# Fitting a nanobody to the helical face of Lreu_1268

A surface that mixes oily and charged side chains poses a chemical problem: a binder must cover the nonpolar parts without stripping water from polar groups that it cannot pair with. The largely helical site on the UPF0342 protein Lreu_1268, from Limosilactobacillus reuteri, presented this problem to a nanobody (VHH). All structures and outcomes described here were computed, and none was measured experimentally.

Target sequence: MVVNIYDTANELSRQLRETQEYQGLQKAFEALKADGDTFDTFKKFQQAQADAQHKQMTGQQPTDDEIKNIQNLAKEVSGKKVVQDLMNQERQVDSMLQQLNKTITSPIQDLYSEVMPKMPGQE

Starting nanobody: QLQLVESGGGLVQAGGSMRLSCAASGSIPSVRDGWHRQAPGKQRELVAAISSGGITYDDSVKGRFTISRDNTKNTVYLQMNSLKVEDTAVYYCARELSKYLGLTYWGQGTQVTVSS

Structure prediction before any mutation:
């Protein structure tokens, strides 16, 4: 019987939503949204970044003042507890995703293990 | 509160070496650190990045530049060897705190000038 790996991938995606890591991220994001002042500042930060990126796509450079505004907004947002909590939850999710990728790719790594030198700084 | 201190730029002759430093204070670790540069009239471009997932270099600097991180000093370094005139630029430290939110801190930049 031919295995359909994408059915398994879809089931994995459904189960990911039930993990403590994902639910922790979801709860932290709801906490950010509930902190209205912080969420408003975060939206300003995202808009300022999008505007600067659009300028660059049209061959322009953001001004020094625009760059400073983005940096000040990032500094303000990252200093908020609710944002720090969200970033910590992102790290938990990323750790889980790294382990999943290691498991998924391990047959390929095993196939070539005898001929692959270790890379400097590789984990 | 996160603060970045960049150091190490200046004037150097082609073929020479220079080391840039970017020290950070603060309680939240970065998920990815990098150096970018911007030559006159050009867009800012990635030079090197380091994360738990590995190290990335722009093709133009491979074999000449080395990025490293000292976790005890919370400092990221860029060792630049075999410098060329085309490496002349303002070099910026970038400390990414969150990839999903796009939260990246940037340094003020340090000028690197390579003379022939």
């Amino acid at each position: 019987m031919v295995v359909n790996i994408y059915d398994t991938a879809n089931e994995l995606s459904r189960q990911l939503r039930e993990t403590q890591e994902y639910q922790g991220l979801q709860k932290a994001f709801e906490a950010l949204k509930a902190d209205g002042d912080t969420f408003d500042t975060f939206k300003k930060f995202q808009q300022a970044q999008a505007d600067a990126q659009h300028k660059q796509m049209t061959g322009q450079q953001p001004t020094d003042d625009e760059i400073k505004n983005i940096q000040n907004l990032a500094k303000e947002v990252s200093g908020k507890k609710v944002v720090q909590d969200l970033m910590n939850q992102e790290r938990q999710v990323d750790s889980m995703l790294q382990q999943l990728n290691k498991t998924i790719t391990s047959p390929i790594q095993d196939l070539y293990s005898e001929v692959m030198p270790k890379m400097p700084g590789q984990e | 509160q996160l603060q970045l201190v960049e150091s190490g730029g200046g004037l150097v002759q082609a073929g020479g070496s220079m080391r840039l430093s970017c020290a950070a204070s603060g309680s939240i670790p970065s998920v990815r650190d990098g150096w970018h540069r911007q030559a006159p009239g050009k867009q800012r471009e990635l030079v090197a990045a380091i994360s738990s997932g590995g190290i990335t270099y722009d093709d133009s600097v491979k074999g000449r530049f080395t990025i490293s991180r000292d976790n005890t000093k919370n400092t990221v370094y860029l060792q630049m060897n075999s410098l060329k005139v085309e490496d002349t630029a303002v070099y910026y430290c970038a400390r990414e705190l969150s990839k999903y939110l796009g939260l990246t801190y940037w340094g003020q930049g340090t000028q690197v000038t390579v003379s022939s």

Residues are numbered sequentially along each chain, without an antibody numbering scheme.

In the starting model, the binder's third complementarity-determining region (CDR3) laid L101 and L103 against nonpolar target residues, while S98, K99 and Y100 met an acidic patch formed by target E90 and D94. In the binder's CDR1, I28 rested on target Q84, and P29 and V31 on target R91.

## Candidate 1: I55T and T56I

The paired CDR2 substitutions I55T and T56I ranked about level with the starting design. Neither position held a steady contact before or after, so exchanging a nonpolar and a hydroxyl-bearing side chain probably mattered little. Elsewhere, the binder's framework gained contacts with target Q56 and Q61, while binder K99 lost its salt bridge to target D94. The pair was not kept.

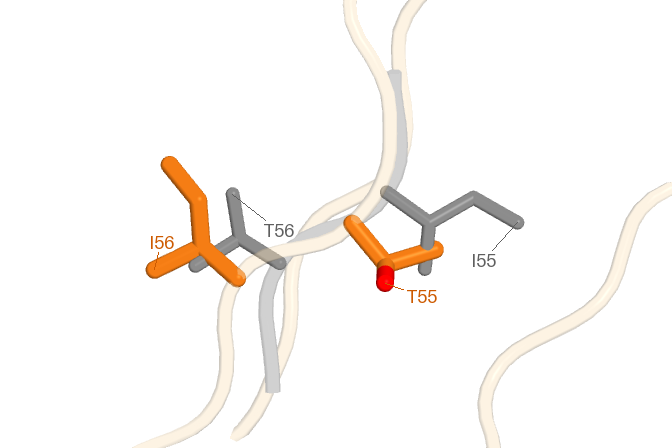
Binder substitutions I55T and T56I, with old side chains in gray and new ones in orange; target residues, blue in the close-ups, are too distant to appear here. Dashes in these pictures mark polar contacts in a single prediction; the discussion ignores those that don't recur across predictions.

## Candidate 2: I28V and V31Y

Predicted affinity fell with I28V and V31Y in CDR1. The original residues had touched target Q84 and R91, respectively, but the candidate could not be placed reliably on the target. Shortening one side chain may have loosened the packing, or enlarging the other may have crowded it. The effects could not be separated, and both substitutions were dropped.

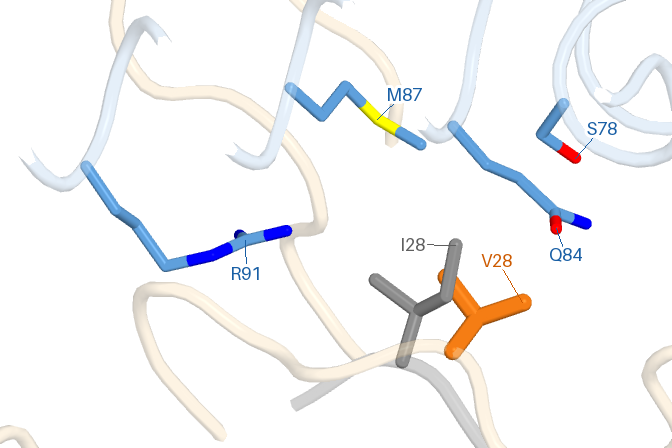
Binder substitution I28V beside target S78, Q84, M87 and R91.

## Candidate 3: L101F

L101F in CDR3 left predicted affinity essentially unchanged. Leucine had lain against target F42 and L86. Phenylalanine kept these partners, reached target M87 and E90, and formed a backbone hydrogen bond to target Q46. However, binder Y100 no longer packed against target D94, nor binder L103 against target V77, which may have offset the gains. The starting design remained the best design so far.

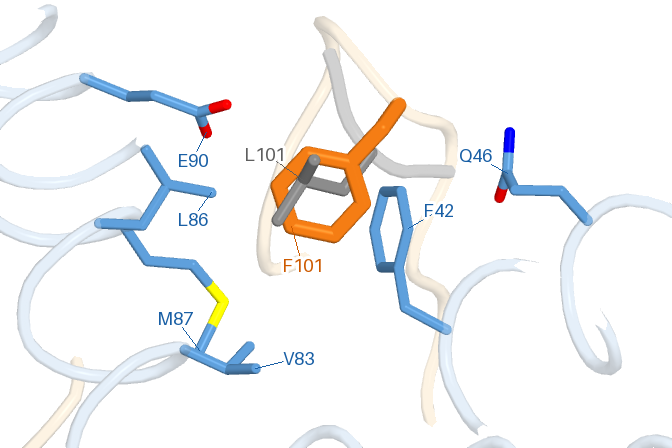
Binder substitution L101F among target F42, Q46, L86, M87 and E90.

## Candidate 4: V31D

With V31D in CDR1, the candidate scored on a par with the starting design. Like valine, aspartate rested against target R91, but it formed no salt bridge there and brought its negative charge close to target D94. Binder K99 also lost its salt bridge to that residue, while gaining a backbone hydrogen bond to target E90. Any attraction to the arginine was perhaps cancelled by its acidic neighbor, and valine stayed.

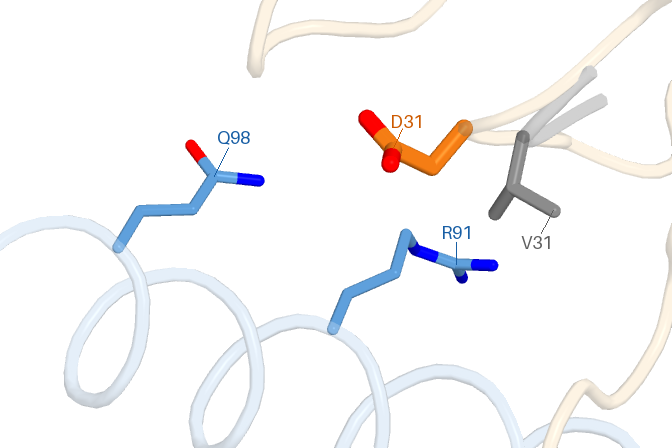
Binder substitution V31D with target R91 and Q98.

## Candidate 5: I28N and S52L

Together, I28N in CDR1 and S52L in CDR2 were expected neither to help nor to hurt. Asparagine replaced isoleucine's packing against target Q84 with hydrogen bonds to target S78 and Q84. Binder position 52 only grazed target Q98 with either side chain, and some CDR1 contacts with target R91 disappeared. New hydrogen bonds often yield little because their partners must first give up water, which may have applied here. Neither substitution was retained.

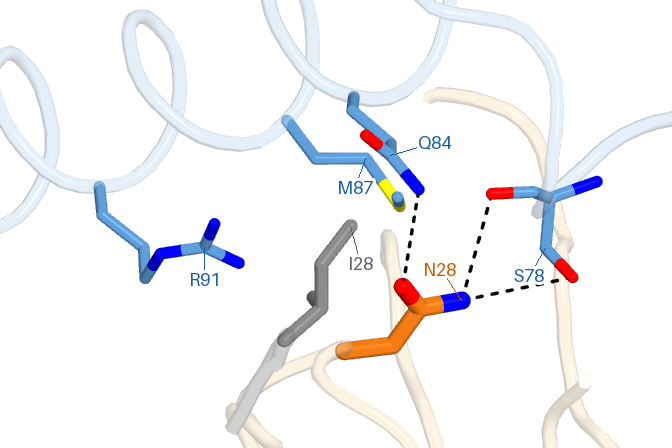
Binder substitution I28N near target S78, Q84, M87 and R91.

## Candidate 6: I28L and K99P

The combination of I28L in CDR1 and K99P in CDR3 scored below the starting design. Isoleucine had contacted target Q84 and lysine had paired with target D94, but no dependable model of the new complex emerged. Proline removes the charge and restricts the backbone, while leucine moves a side-chain branch. Either could have been responsible, and both were discarded.

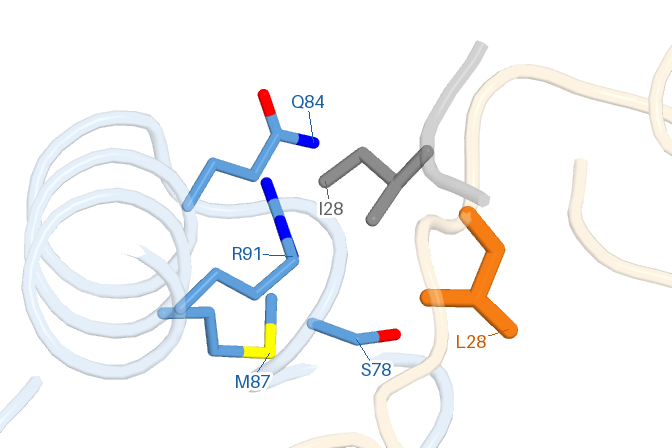
Binder substitution I28L alongside target S78, Q84, M87 and R91.

## Candidate 7: P29S and L101F

Combining P29S in CDR1 with L101F in CDR3 was predicted to improve binding. Serine preserved proline's backbone hydrogen bond to target R91 and replaced its packing there with a side-chain hydrogen bond. Phenylalanine again extended from target F42 and L86 to M87 and E90, its backbone now bonding to target Q49.

Because L101F alone had made little difference, the comparison pointed to P29S, acting by itself or together with the ring. Serine may have helped through its hydroxyl or its freer backbone. Both substitutions were carried forward in the best design so far.

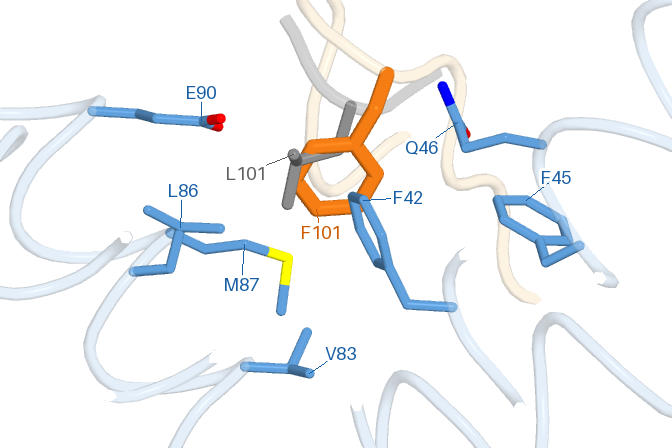
Binder substitution L101F with target residues including F42, F45, L86, M87 and E90.

## Candidate 8: S30Y and L103F

Adding S30Y in CDR1 and L103F in CDR3 gave a candidate that ranked higher than candidate 7. Binder position 30 merely brushed target R91, whether serine or tyrosine. Binder L103 had contacted target F45, A74, S78 and M87, and phenylalanine added V77 and V83 to these. Meanwhile, binder S29 exchanged its hydrogen bonds to target R91 for packing against target M87 and N88.

Fuller coverage of the nonpolar patch by the larger ring was a plausible explanation, although neither substitution was tested alone. Both were kept.

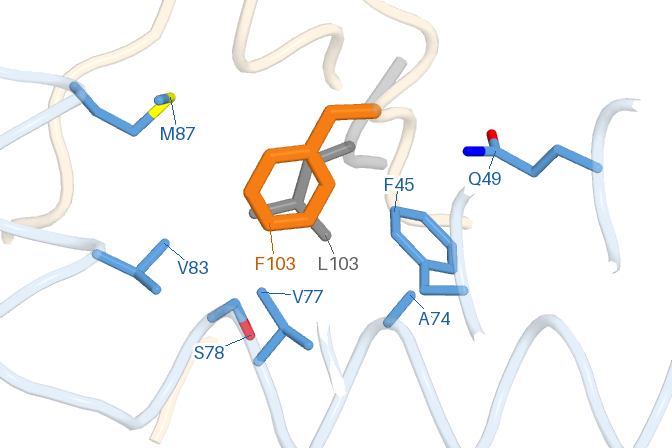
Binder substitution L103F among target F45, A74, V77, S78, V83 and M87.

## Candidate 9: R32G

Predicted affinity rose when R32G was introduced into CDR1 of candidate 8. Neither arginine nor glycine made a steady contact with the target, so the contacts did not explain the result. Glycine might have let the loop settle more easily. This candidate became the best design so far.

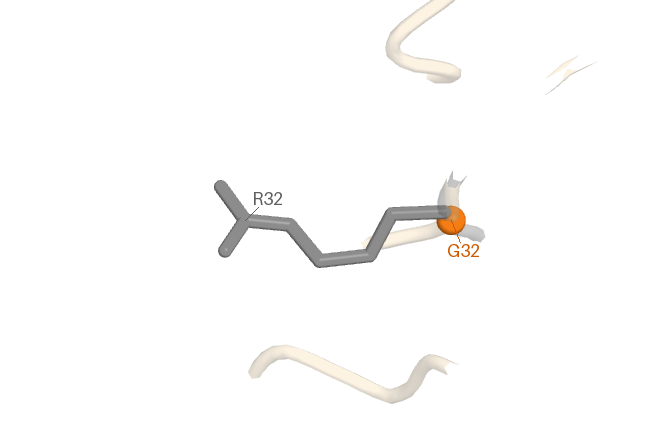
Binder substitution R32G, with no target residue near enough to be drawn.

## Candidate 10: I28Y and S98Y

I28Y in CDR1 and S98Y in CDR3 together scored far below candidate 9. In that design, isoleucine lay against target S78, Q84 and M87, and serine formed a hydrogen bond to target E90. With the tyrosines, the binder's placement became uncertain. Bulky rings may have overfilled either site or both, and the pair was rejected.

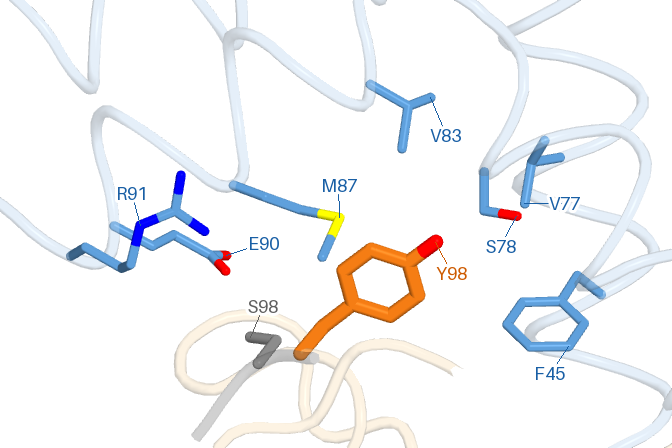
Binder substitution S98Y with target residues including F45, V83, M87, E90 and R91.

## Candidate 11: S98N

On its own, S98N in CDR3 was predicted to impair binding severely. Serine had bonded to target E90, whereas the asparagine variant gave no trustworthy arrangement to inspect. Asparagine can also donate hydrogen bonds, so polarity alone seemed insufficient. A need for serine's small size and short reach would fit both this result and the tyrosine candidate. Serine was retained.

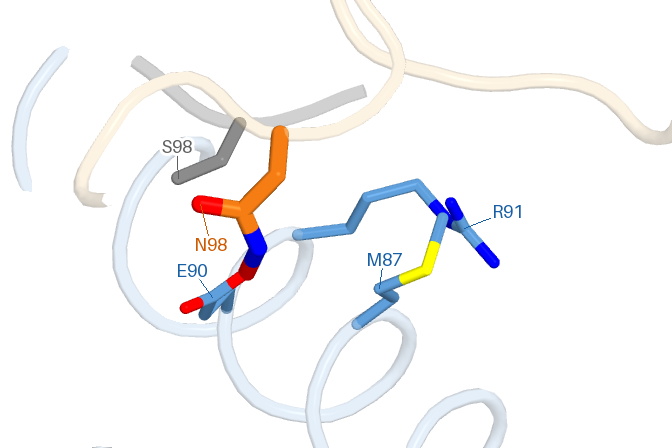
Binder substitution S98N beside target M87, E90 and R91.

## Candidate 12: S29L

Predicted affinity fell sharply with S29L in CDR1. Serine had nestled against target M87 and N88, and the leucine variant could not be positioned with confidence. Since compact proline had also been accommodated here, leucine was possibly too large for the space. Candidate 9 remained the best design so far.

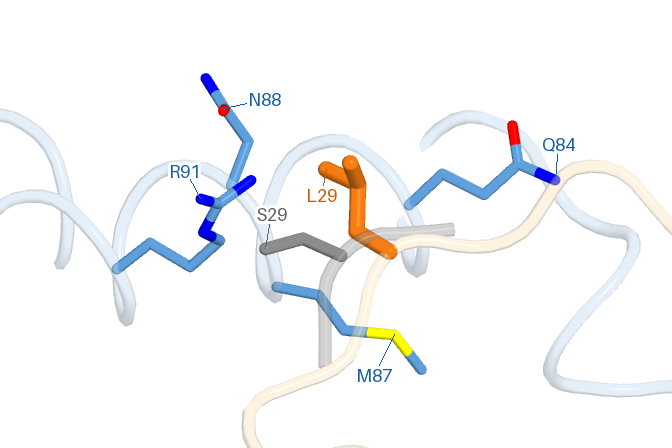
Binder substitution S29L near target Q84, M87, N88 and R91.

## Candidate 13: F101L

Restoring the original CDR3 residue through F101L produced a near tie with candidate 9. Leucine kept the contact with target F42 but gave up target L86 and M87. Its backbone took over the hydrogen bonds to target Q46 and Q49 from binder G102, and binder L97 picked up target M87. As in candidate 3, either nonpolar side chain appeared to serve. Phenylalanine stayed in place.

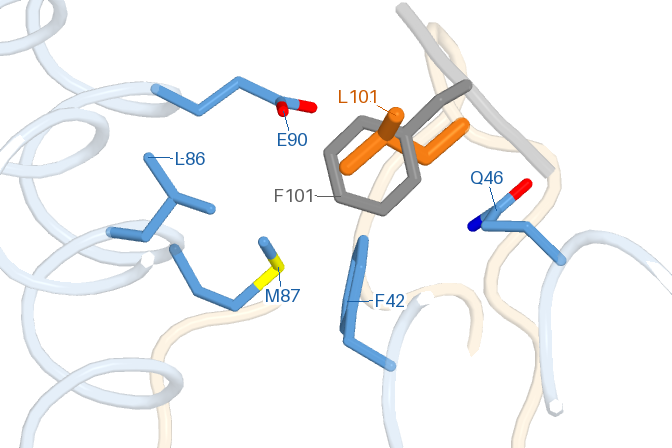
Binder substitution F101L among target F42, Q46, L86, M87 and E90.

## Candidate 14: Y100R

The CDR3 substitution Y100R ranked far lower than candidate 9. Tyrosine had packed against target E90 and D94 and formed a hydrogen bond to D94. Arginine made salt bridges with both, but nearby contacts were lost: binder F101 with target M87, binder G102 with target Q46, and binder F103 with target V83.

Exposed salt bridges compete with water, and these apparently could not make up for the missing ring and disturbed loop, even with some contacts gained elsewhere. The substitution was not kept.

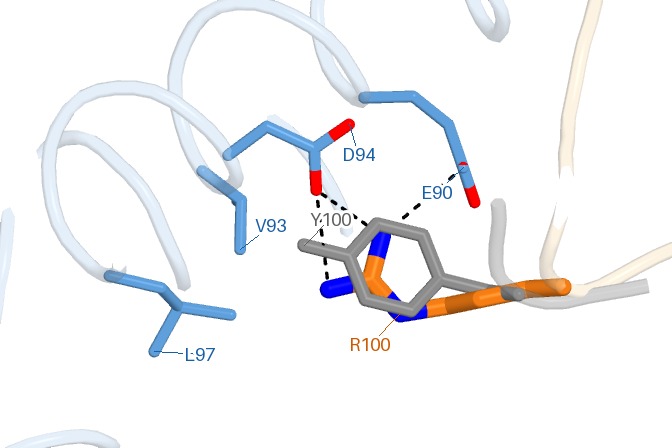
Binder substitution Y100R beside target E90, V93, D94 and L97.

## The resulting design

Candidate 9 was the best overall, carrying P29S, S30Y, R32G, L101F and L103F. It ranked far higher than the starting design, although its interface was predicted with only moderate confidence.

Final sequence: QLQLVESGGGLVQAGGSMRLSCAASGSISYVGDGWHRQAPGKQRELVAAISSGGITYDDSVKGRFTISRDNTKNTVYLQMNSLKVEDTAVYYCARELSKYFGFTYWGQGTQVTVSS

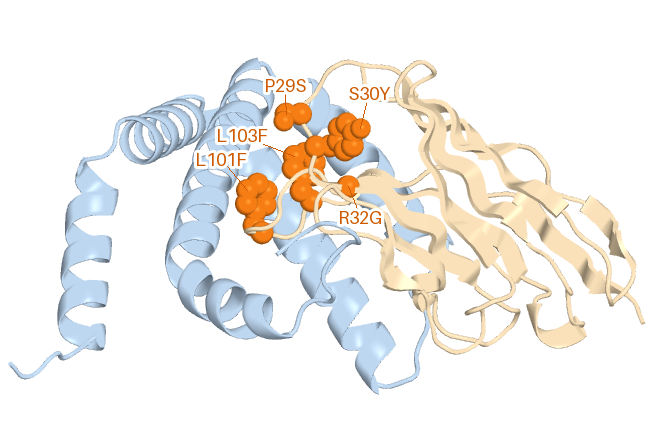
The whole final complex, with the target in pale blue, the binder in pale orange and side chains that differ from the start as orange spheres.

## What this target wants from a binder

The predictions favored a CDR3 that covered the target's nonpolar patch. Binder position 101 accepted leucine or phenylalanine against target F42. Phenylalanine at binder position 103 spanned target F45, V77, V83 and M87, though its benefit was never separated from S30Y. Between them, the backbone of binder G102 bonded to target Q46 and Q49. At the target's acidic E90 and D94, the favored binder residues were a small hydroxyl-bearing serine at 98 and an aromatic tyrosine at 100.

In the binder's CDR1, the favored design had isoleucine at 28 against target S78, Q84 and M87, a small serine at 29, and glycine at 32, outside the contact surface. Binder Y105 and framework residues K42 and Q43 completed the interface.

The predictions argued against enlarging binder positions 29 or 98, and against trading binder Y100 for arginine simply to match the target's charge. Extra hydrogen bonds and salt bridges did not by themselves raise predicted affinity, so each needed weighing against the packing lost around it.